User: The target is an Lrp/AsnC family transcriptional regulator from a Candidatus Bathyarchaeota archaeon.

Target sequence: MVIIYVLVVTEVGKENEIAKELSKIKGVTEAKTVYGEFDVVARIEAENLKEVDEIITTVRKVSGIIRTVTLISA

Starting nanobody binder, numbered sequentially: QVQLVESGGGSVQAGGSLRLSCAASGSLSSDDDFGWFRQAPGKEREGVAALTNDGRDEYYANSVKGRFTVSLDNAKNTVYLQMNSLKPEDTALYYCAAGRNAFRLFKGLAKDAYWGQGTQVTVSA

Here is the predicted structure of the unmutated complex.
Amino acid sequence: MVIIYVLVVTEVGKENEIAKELSKIKGVTEAKTVYGEFDVVARIEAENLKEVDEIITTVRKVSGIIRTVTLISA
Amino acid sequence: QVQLVESGGGSVQAGGSLRLSCAASGSLSSDDDFGWFRQAPGKEREGVAALTNDGRDEYYANSVKGRFTVSLDNAKNTVYLQMNSLKPEDTALYYCAAGRNAFRLFKGLAKDAYWGQGTQVTVSA
Repeated sequence: MVIIYVLVVTEVGKENEIAKELSKIKGVTEAKTVYGEFDVVARIEAENLKEVDEIITTVRKVSGIIRTVTLISA
Repeated sequence: QVQLVESGGGSVQAGGSLRLSCAASGSLSSDDDFGWFRQAPGKEREGVAALTNDGRDEYYANSVKGRFTVSLDNAKNTVYLQMNSLKPEDTALYYCAAGRNAFRLFKGLAKDAYWGQGTQVTVSA
């Protein structure tokens, strides 16, 4: 099992909508709005790296996301 | 055929900063993403940072979180790694790489990746 955090910058005013959309993606176990440099933090659980790749690709396709930062454990 | 040339390495004291550059020449695919790797003597090469070719998605090893920043200058076809708050354990040969998928590149799974020659970074206590 692999756990990954994705930090998301959204278009202004879309923070809650995007957090809700991300929470619906299979493998995204939690997505919530935050204060600071980033607008949403998503937690991803996957069985393997191929699944992580698929989930991240799906996250990137959500409309209104400007950029992301993904933190990966070594 | 893509050629990658790293520069900006050198010696610095702990707490210092360095900025690595990776100039890409040749015919880059619009789908090629970029990554930075490092290898210390006697250790396996590890992913440090990666960046999608549109500059939107960044990937970092937890060990460099908040200290290193990857960026892209599309006009110059150049990828940078800004390294701040350097520690002796950051001492390594740093490599630039290009390949189809930033995440797979970061994890060492991009089998058709292009690699630079490497630039040495040495951090003394």

Model: All structures and binding outcomes here are computed, not measured.

User: Should D57R with F103V be considered a gain-of-binding variant?

Model: No, it is predicted to lose much of its binding. The binder's Asp57, in CDR2, forms a salt bridge with target Arg60, while its Phe103, in CDR3, rests against target Leu49, Val52, Asp53, Ile56 and Ile72. The variant has no reliable pose. Charge repulsion and lost hydrophobic contact could both contribute.

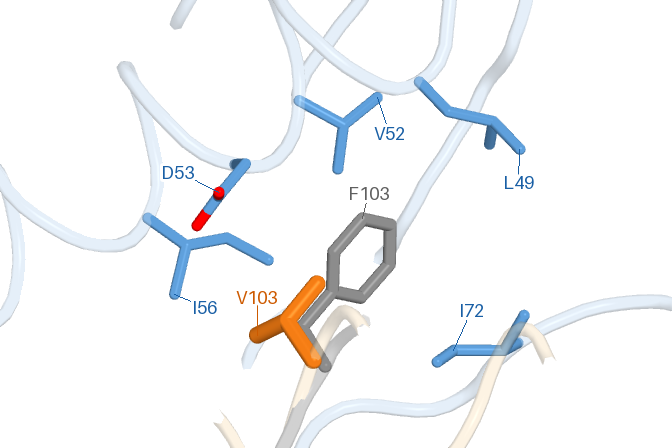
F103V, overlaid on the earlier pose, by target Leu49, Val52, Asp53, Ile56 and Ile72, with the old side chain gray, the new orange and the target blue. Throughout, dashed lines are the polar contacts of just the one model drawn; the text goes by what most predictions agree on, which may be fewer bonds.

User: If we introduce F103S, should we expect the binder to improve?

Model: No, expect a steep decline, with no trustworthy pose. Small, polar serine probably cannot cover the largely hydrophobic patch that the phenylalanine ring occupies.

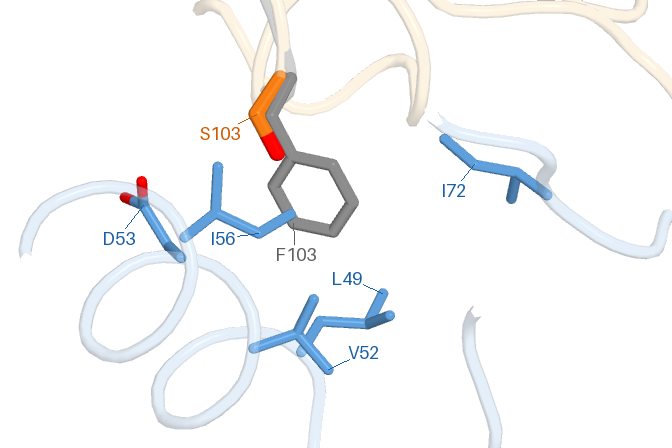
F103S, overlaid on the earlier pose, by target Leu49, Val52, Asp53, Ile56 and Ile72.

User: Will R56Q let the binder engage the target more strongly?

Model: No, less strongly, according to the prediction. Arg56 in CDR2 lies against target Arg67 and makes a backbone hydrogen bond with target Thr68. Glutamine could in principle keep that bond, yet its pose is uncertain, suggesting that the arginine side chain matters too.

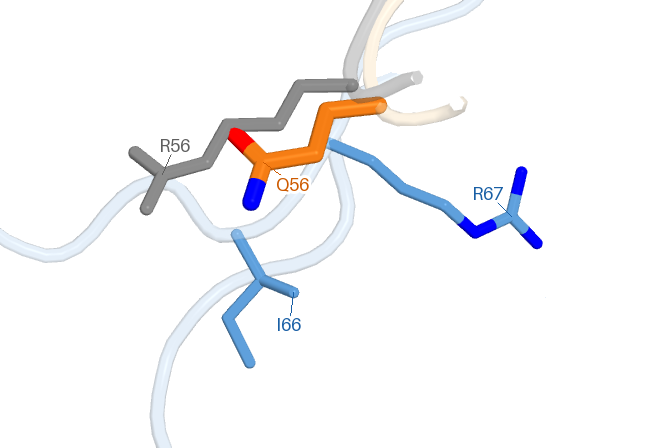
R56Q near target Ile66 and Arg67.

User: Does the D54P variant lose or gain affinity relative to the best design so far?

Model: It loses predicted affinity and has no dependable pose. The binder's Asp54 makes no steady contact with the target, so contacts do not explain this. Proline may distort CDR2 just ahead of the residues that do touch it.

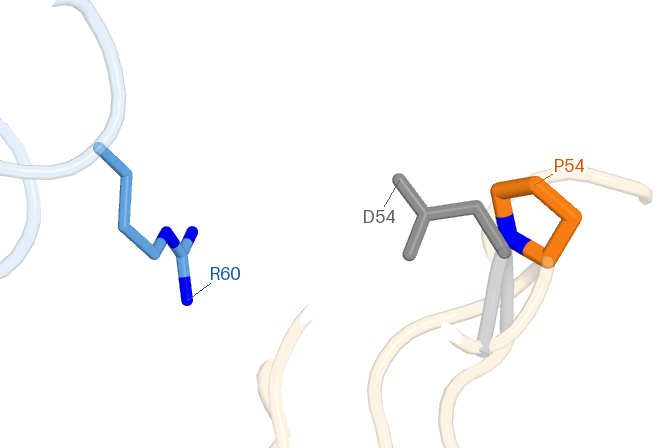
D54P near target Arg60.

User: True or false: R56Q with K111E strengthens binding to the target.

Model: False; modelled binding gets weaker and the pose is unresolved. Lys111 in CDR3 has no lasting target contact. R56Q is already unfavorable alone, and reversing the charge at binder position 111 does not rescue it.

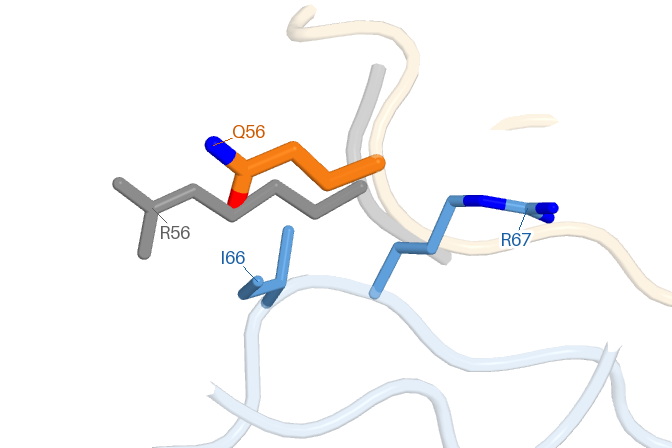
R56Q, from the double variant, near target Ile66 and Arg67.

User: Should D57N be considered a gain-of-binding variant?

Model: No, its predicted effect is neutral. Asparagine still leans on target Arg60 and hydrogen-bonds to target Thr68, but gives up the salt bridge, so that charge pair appears dispensable. The starting design remains the best so far.

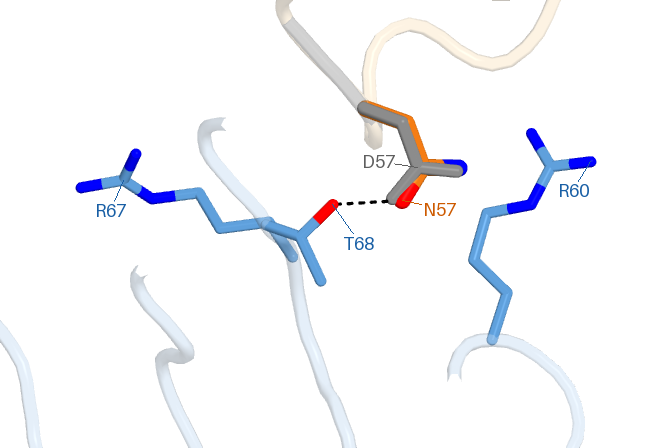
D57N near target Arg60, Arg67 and Thr68.

User: If we introduce K107F, should we expect the binder to improve?

Model: Yes, improvement is expected. Lys107 in CDR3 touches only target Leu49, whereas phenylalanine reaches both Leu49 and Ile72, although binder Phe103 loses its own contact with Ile72. A nonpolar ring probably suits these aliphatic side chains better than a charged lysine. K107F is carried forward.

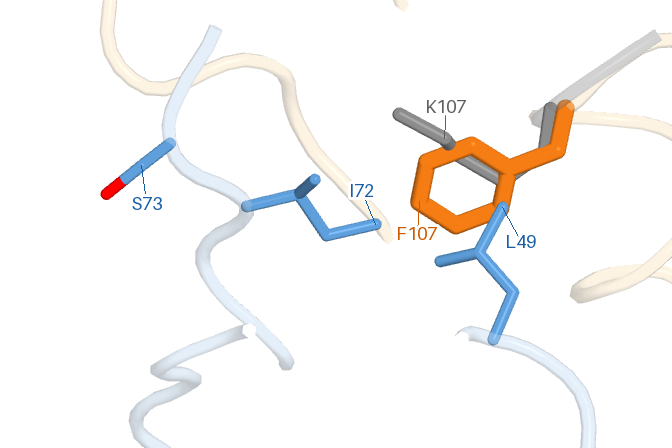
K107F near target Leu49, Ile72 and Ser73.

User: Will L109P let the binder engage the target more strongly?

Model: No, about as strongly in the model. Leu109 in CDR3 now only grazes target Leu49, and proline makes no steady contact. Elsewhere, binder Asn101 regains a hydrogen bond to target Asp53 and Phe103 again touches target Ile72, without net benefit. The replacement is not kept.

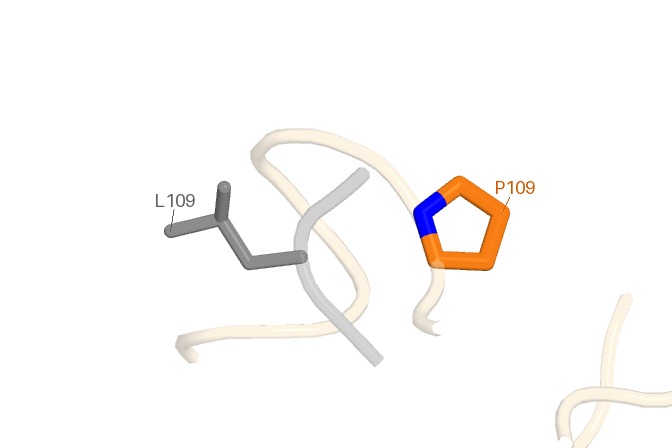
L109P, with the old binder overlaid on the new pose and no target residue close enough to draw.

User: Does R56E with Y59A lose or gain affinity relative to the best design so far?

Model: It loses a great deal of predicted affinity, leaving no credible pose. Tyr59 in CDR2 contacts target Arg60, Thr70 and Ile72 and hydrogen-bonds to Arg60, all difficult for alanine to match. Glutamate also reverses the charge of binder Arg56, beside its backbone bond to target Thr68. The two effects cannot be separated.

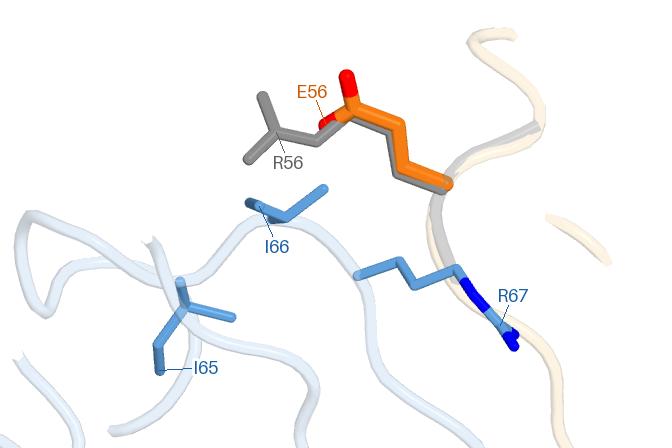
R56E near target Ile65, Ile66 and Arg67.

User: True or false: R56G strengthens binding to the target.

Model: False; computed binding gets far weaker, with no settled pose. In the best design so far, Arg56 holds target Thr68 through its backbone. Glycine removes the side chain and adds flexibility, which may loosen this pairing with the target's strand.

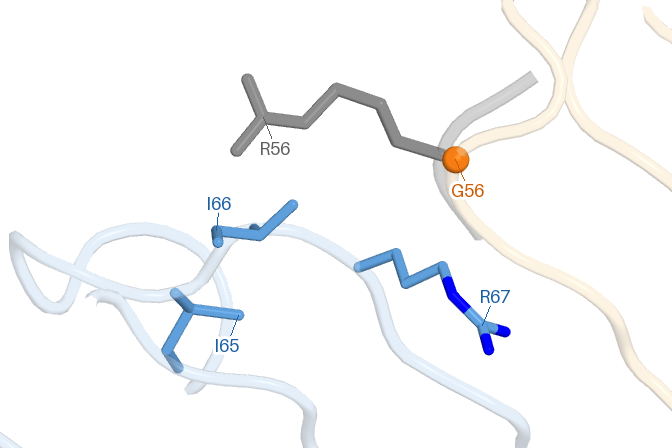
R56G near target Ile65, Ile66 and Arg67.

User: Should R104L with F107K be considered a gain-of-binding variant?

Model: No, it is predicted to lose binding, and its pose is uncertain. Arg104 in CDR3 only brushes target Asp53, while Phe107 covers target Leu49 and Ile72. Undoing the favorable K107F could account for the decline, so leucine's own effect is unknown.

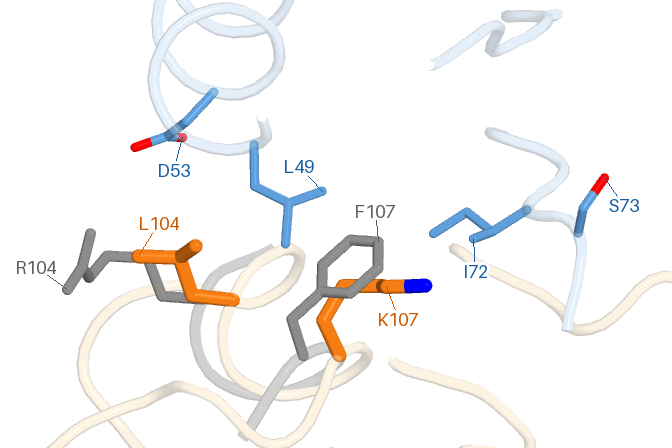
F107K and R104L near target Leu49, Asp53, Ile72 and Ser73.

User: If we introduce D57A, should we expect the binder to improve?

Model: Yes, the prediction is an improvement. Alanine keeps contact with target Arg60 but drops the salt bridge and the hydrogen bond to target Thr68. Binder Glu58 gains a salt bridge with target Arg67 and binder Arg104 settles against target Asp53, while Tyr59 loses its hydrogen bond to Arg60. Since asparagine was neutral, removing the charge seems insufficient; a smaller, nonpolar side chain may let its neighbors fit better. D57A joins K107F.

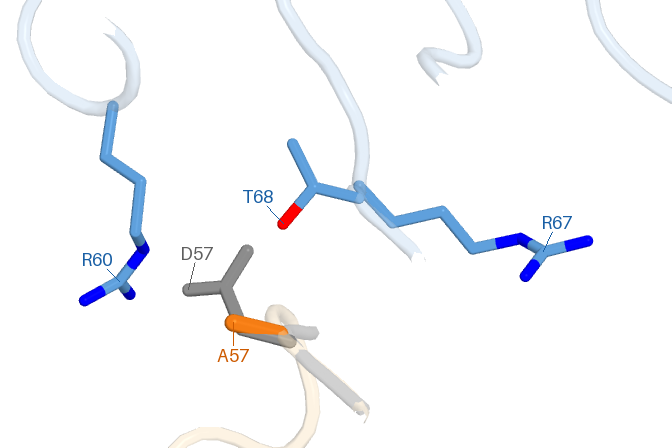
D57A near target Arg60, Arg67 and Thr68.

User: Will T52Y let the binder engage the target more strongly?

Model: No, it is predicted to engage far less strongly, with no reliable pose. Thr52 in CDR2 makes only glancing contact with target Arg60. A bulky tyrosine may crowd the interface or disturb the loop.

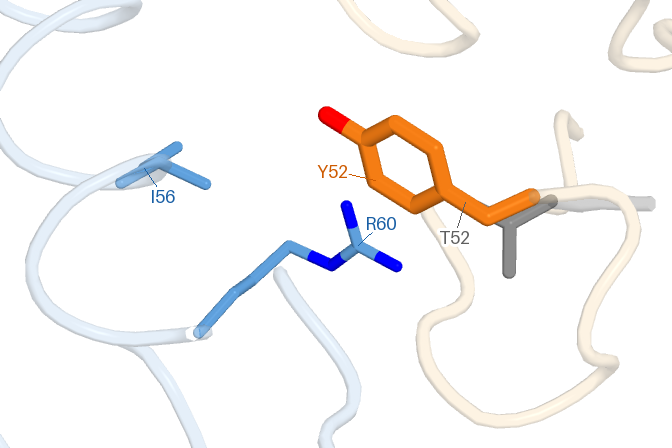
T52Y near target Ile56 and Arg60.

User: Does the Y59Q variant lose or gain affinity relative to the best design so far?

Model: Predicted affinity falls sharply, and no clear pose emerges. The binder's Tyr59 lies across target Thr70 and Ile72, and flexible, polar glutamine is probably a poor substitute for that flat ring.

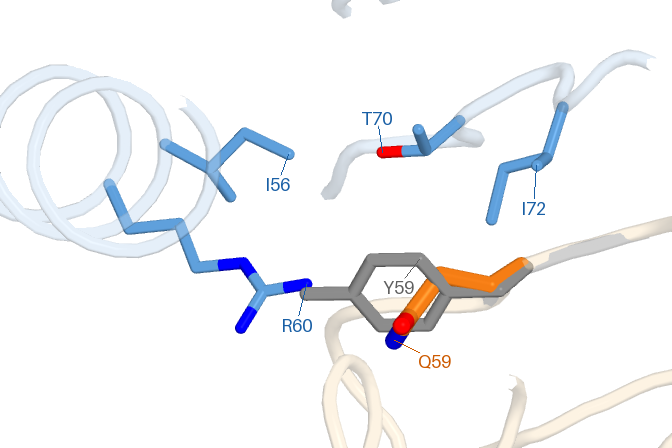
Y59Q near target Ile56, Arg60, Thr70 and Ile72.

User: True or false: R56Y with F107Y strengthens binding to the target.

Model: False; modelled binding gets much weaker. Binder Arg56 now hydrogen-bonds to the backbone of target Ile65 and Ile66. Tyrosine loses those bonds, though it keeps the backbone link to Thr68 and touches Arg60 and Ile65 through Thr68. Binder Ala57 loses contact with target Arg60, while Tyr107 still covers target Leu49 and Ile72. The lost hydrogen bonds are a plausible cause, but the added hydroxyl at 107 could also cost something.

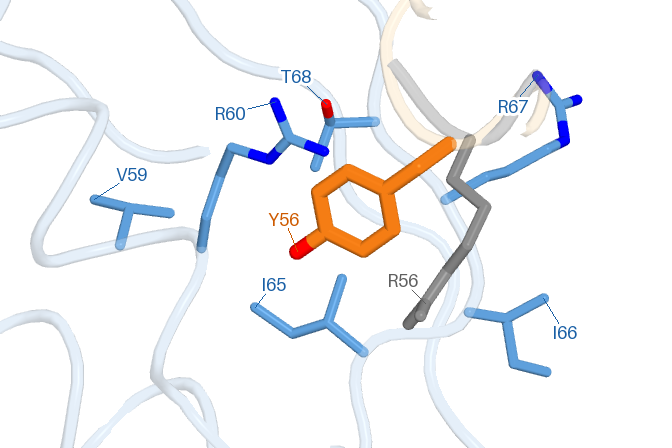
R56Y near target Val59, Arg60, Ile65, Ile66, Arg67 and Thr68.

User: Should F106S be considered a gain-of-binding variant?

Model: No, it loses binding in the prediction. Phe106 in CDR3 sits against target Ile72. Serine still touches that residue, but presumably buries less of its hydrophobic surface.

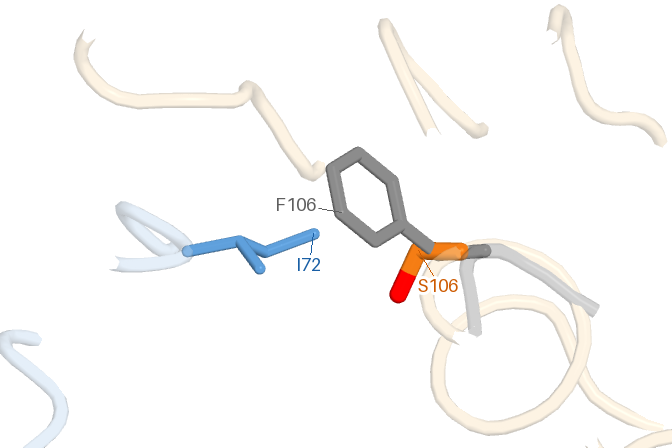
F106S near target Ile72.

User: If we introduce F106N, should we expect the binder to improve?

Model: No, expect a large decline, with no dependable pose. Like serine, asparagine puts a polar group where a ring met target Ile72, which suggests a preference for hydrophobic bulk. The contacts do not explain why it fares worse than serine.

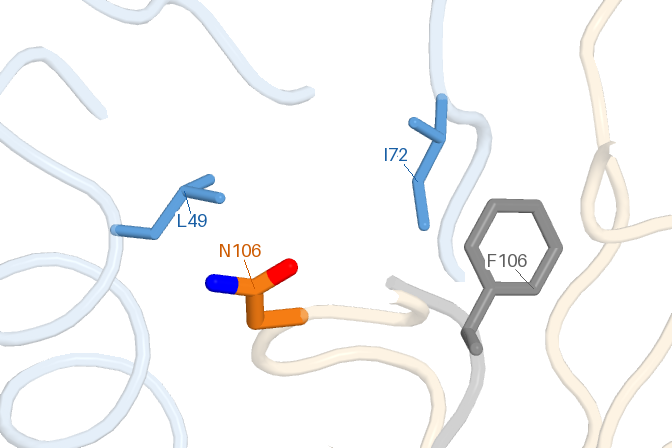
F106N, overlaid on the earlier pose, by target Leu49 and Ile72.

User: Will Y59F with R104F let the binder engage the target more strongly?

Model: Yes, more strongly, as modelled. Binder Phe59 keeps tyrosine's contacts with target Thr70 and Ile72. Binder Phe104 gives up arginine's salt bridge with target Asp53 but lies along Leu49, Lys50 and Asp53 on the target's helix. That wider coverage may help, though neither replacement is tested alone. Both are carried forward.

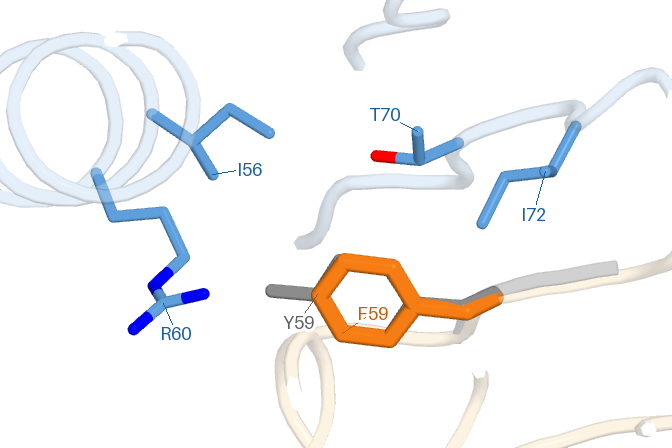
Y59F near target Ile56, Arg60, Thr70 and Ile72.

User: Does F59Y with F107G lose or gain affinity relative to the best design so far?

Model: It suffers a large predicted loss and has no convincing pose. Tyrosine at binder position 59 touched target Thr70 and Ile72 in earlier designs, just as phenylalanine does. Stripping the ring at 107 from target Leu49 and Ile72 therefore seems the likelier cause, though this is not isolated.

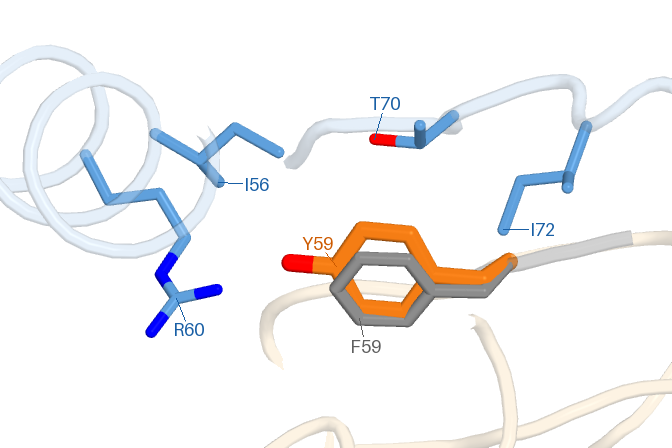
F59Y, overlaid on the earlier pose, by target Ile56, Arg60, Thr70 and Ile72.

User: Which design is best overall?

Model: The one carrying D57A, Y59F, R104F and K107F. It is predicted to bind far better than the start, with moderate confidence in its interface.

Its sequence: QVQLVESGGGSVQAGGSLRLSCAASGSLSSDDDFGWFRQAPGKEREGVAALTNDGRAEFYANSVKGRFTVSLDNAKNTVYLQMNSLKPEDTALYYCAAGRNAFFLFFGLAKDAYWGQGTQVTVSA

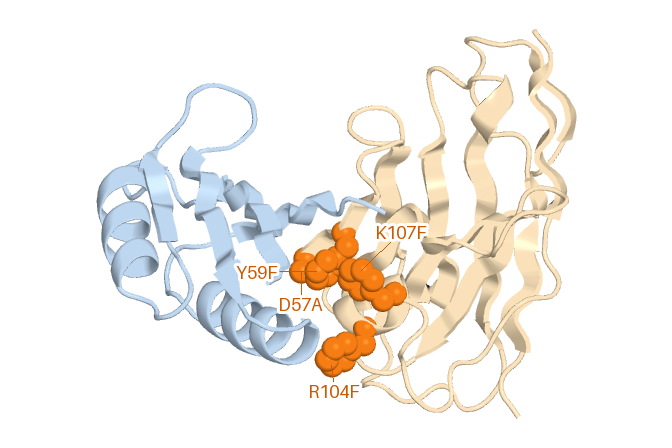
The final complex, with the target pale blue, the binder pale orange and the changed side chains as orange spheres.

User: What does this target want from a binder?

Model: The predictions favor a binder that pairs with the target's strand and covers the neighboring helix with aromatic rings. Binder Arg56, Glu58, Tyr60 and Asn62 make backbone hydrogen bonds to target Thr68, Thr70 and Ile72. Arginine is preferred at 56, probably because it also reaches the backbone of target Ile65 and Ile66. Alanine suits 57, and a ring suits 59. Glu58 pairs with target Arg67 and Asn101 with target Asp53, though neither binder position is varied.

In CDR3, the predictions favor phenylalanine at 103, 106 and 107, around target Leu49, Val52, Ile56 and Ile72. Phenylalanine at 104 also fits, on evidence shared with Y59F.

They disfavor small or polar substitutes for the rings at 59, 103, 106 and 107, replacing Arg56, tyrosine at 52 and proline at 54. Salt bridges need not be preserved at all costs, since two are given up in variants with better predicted binding.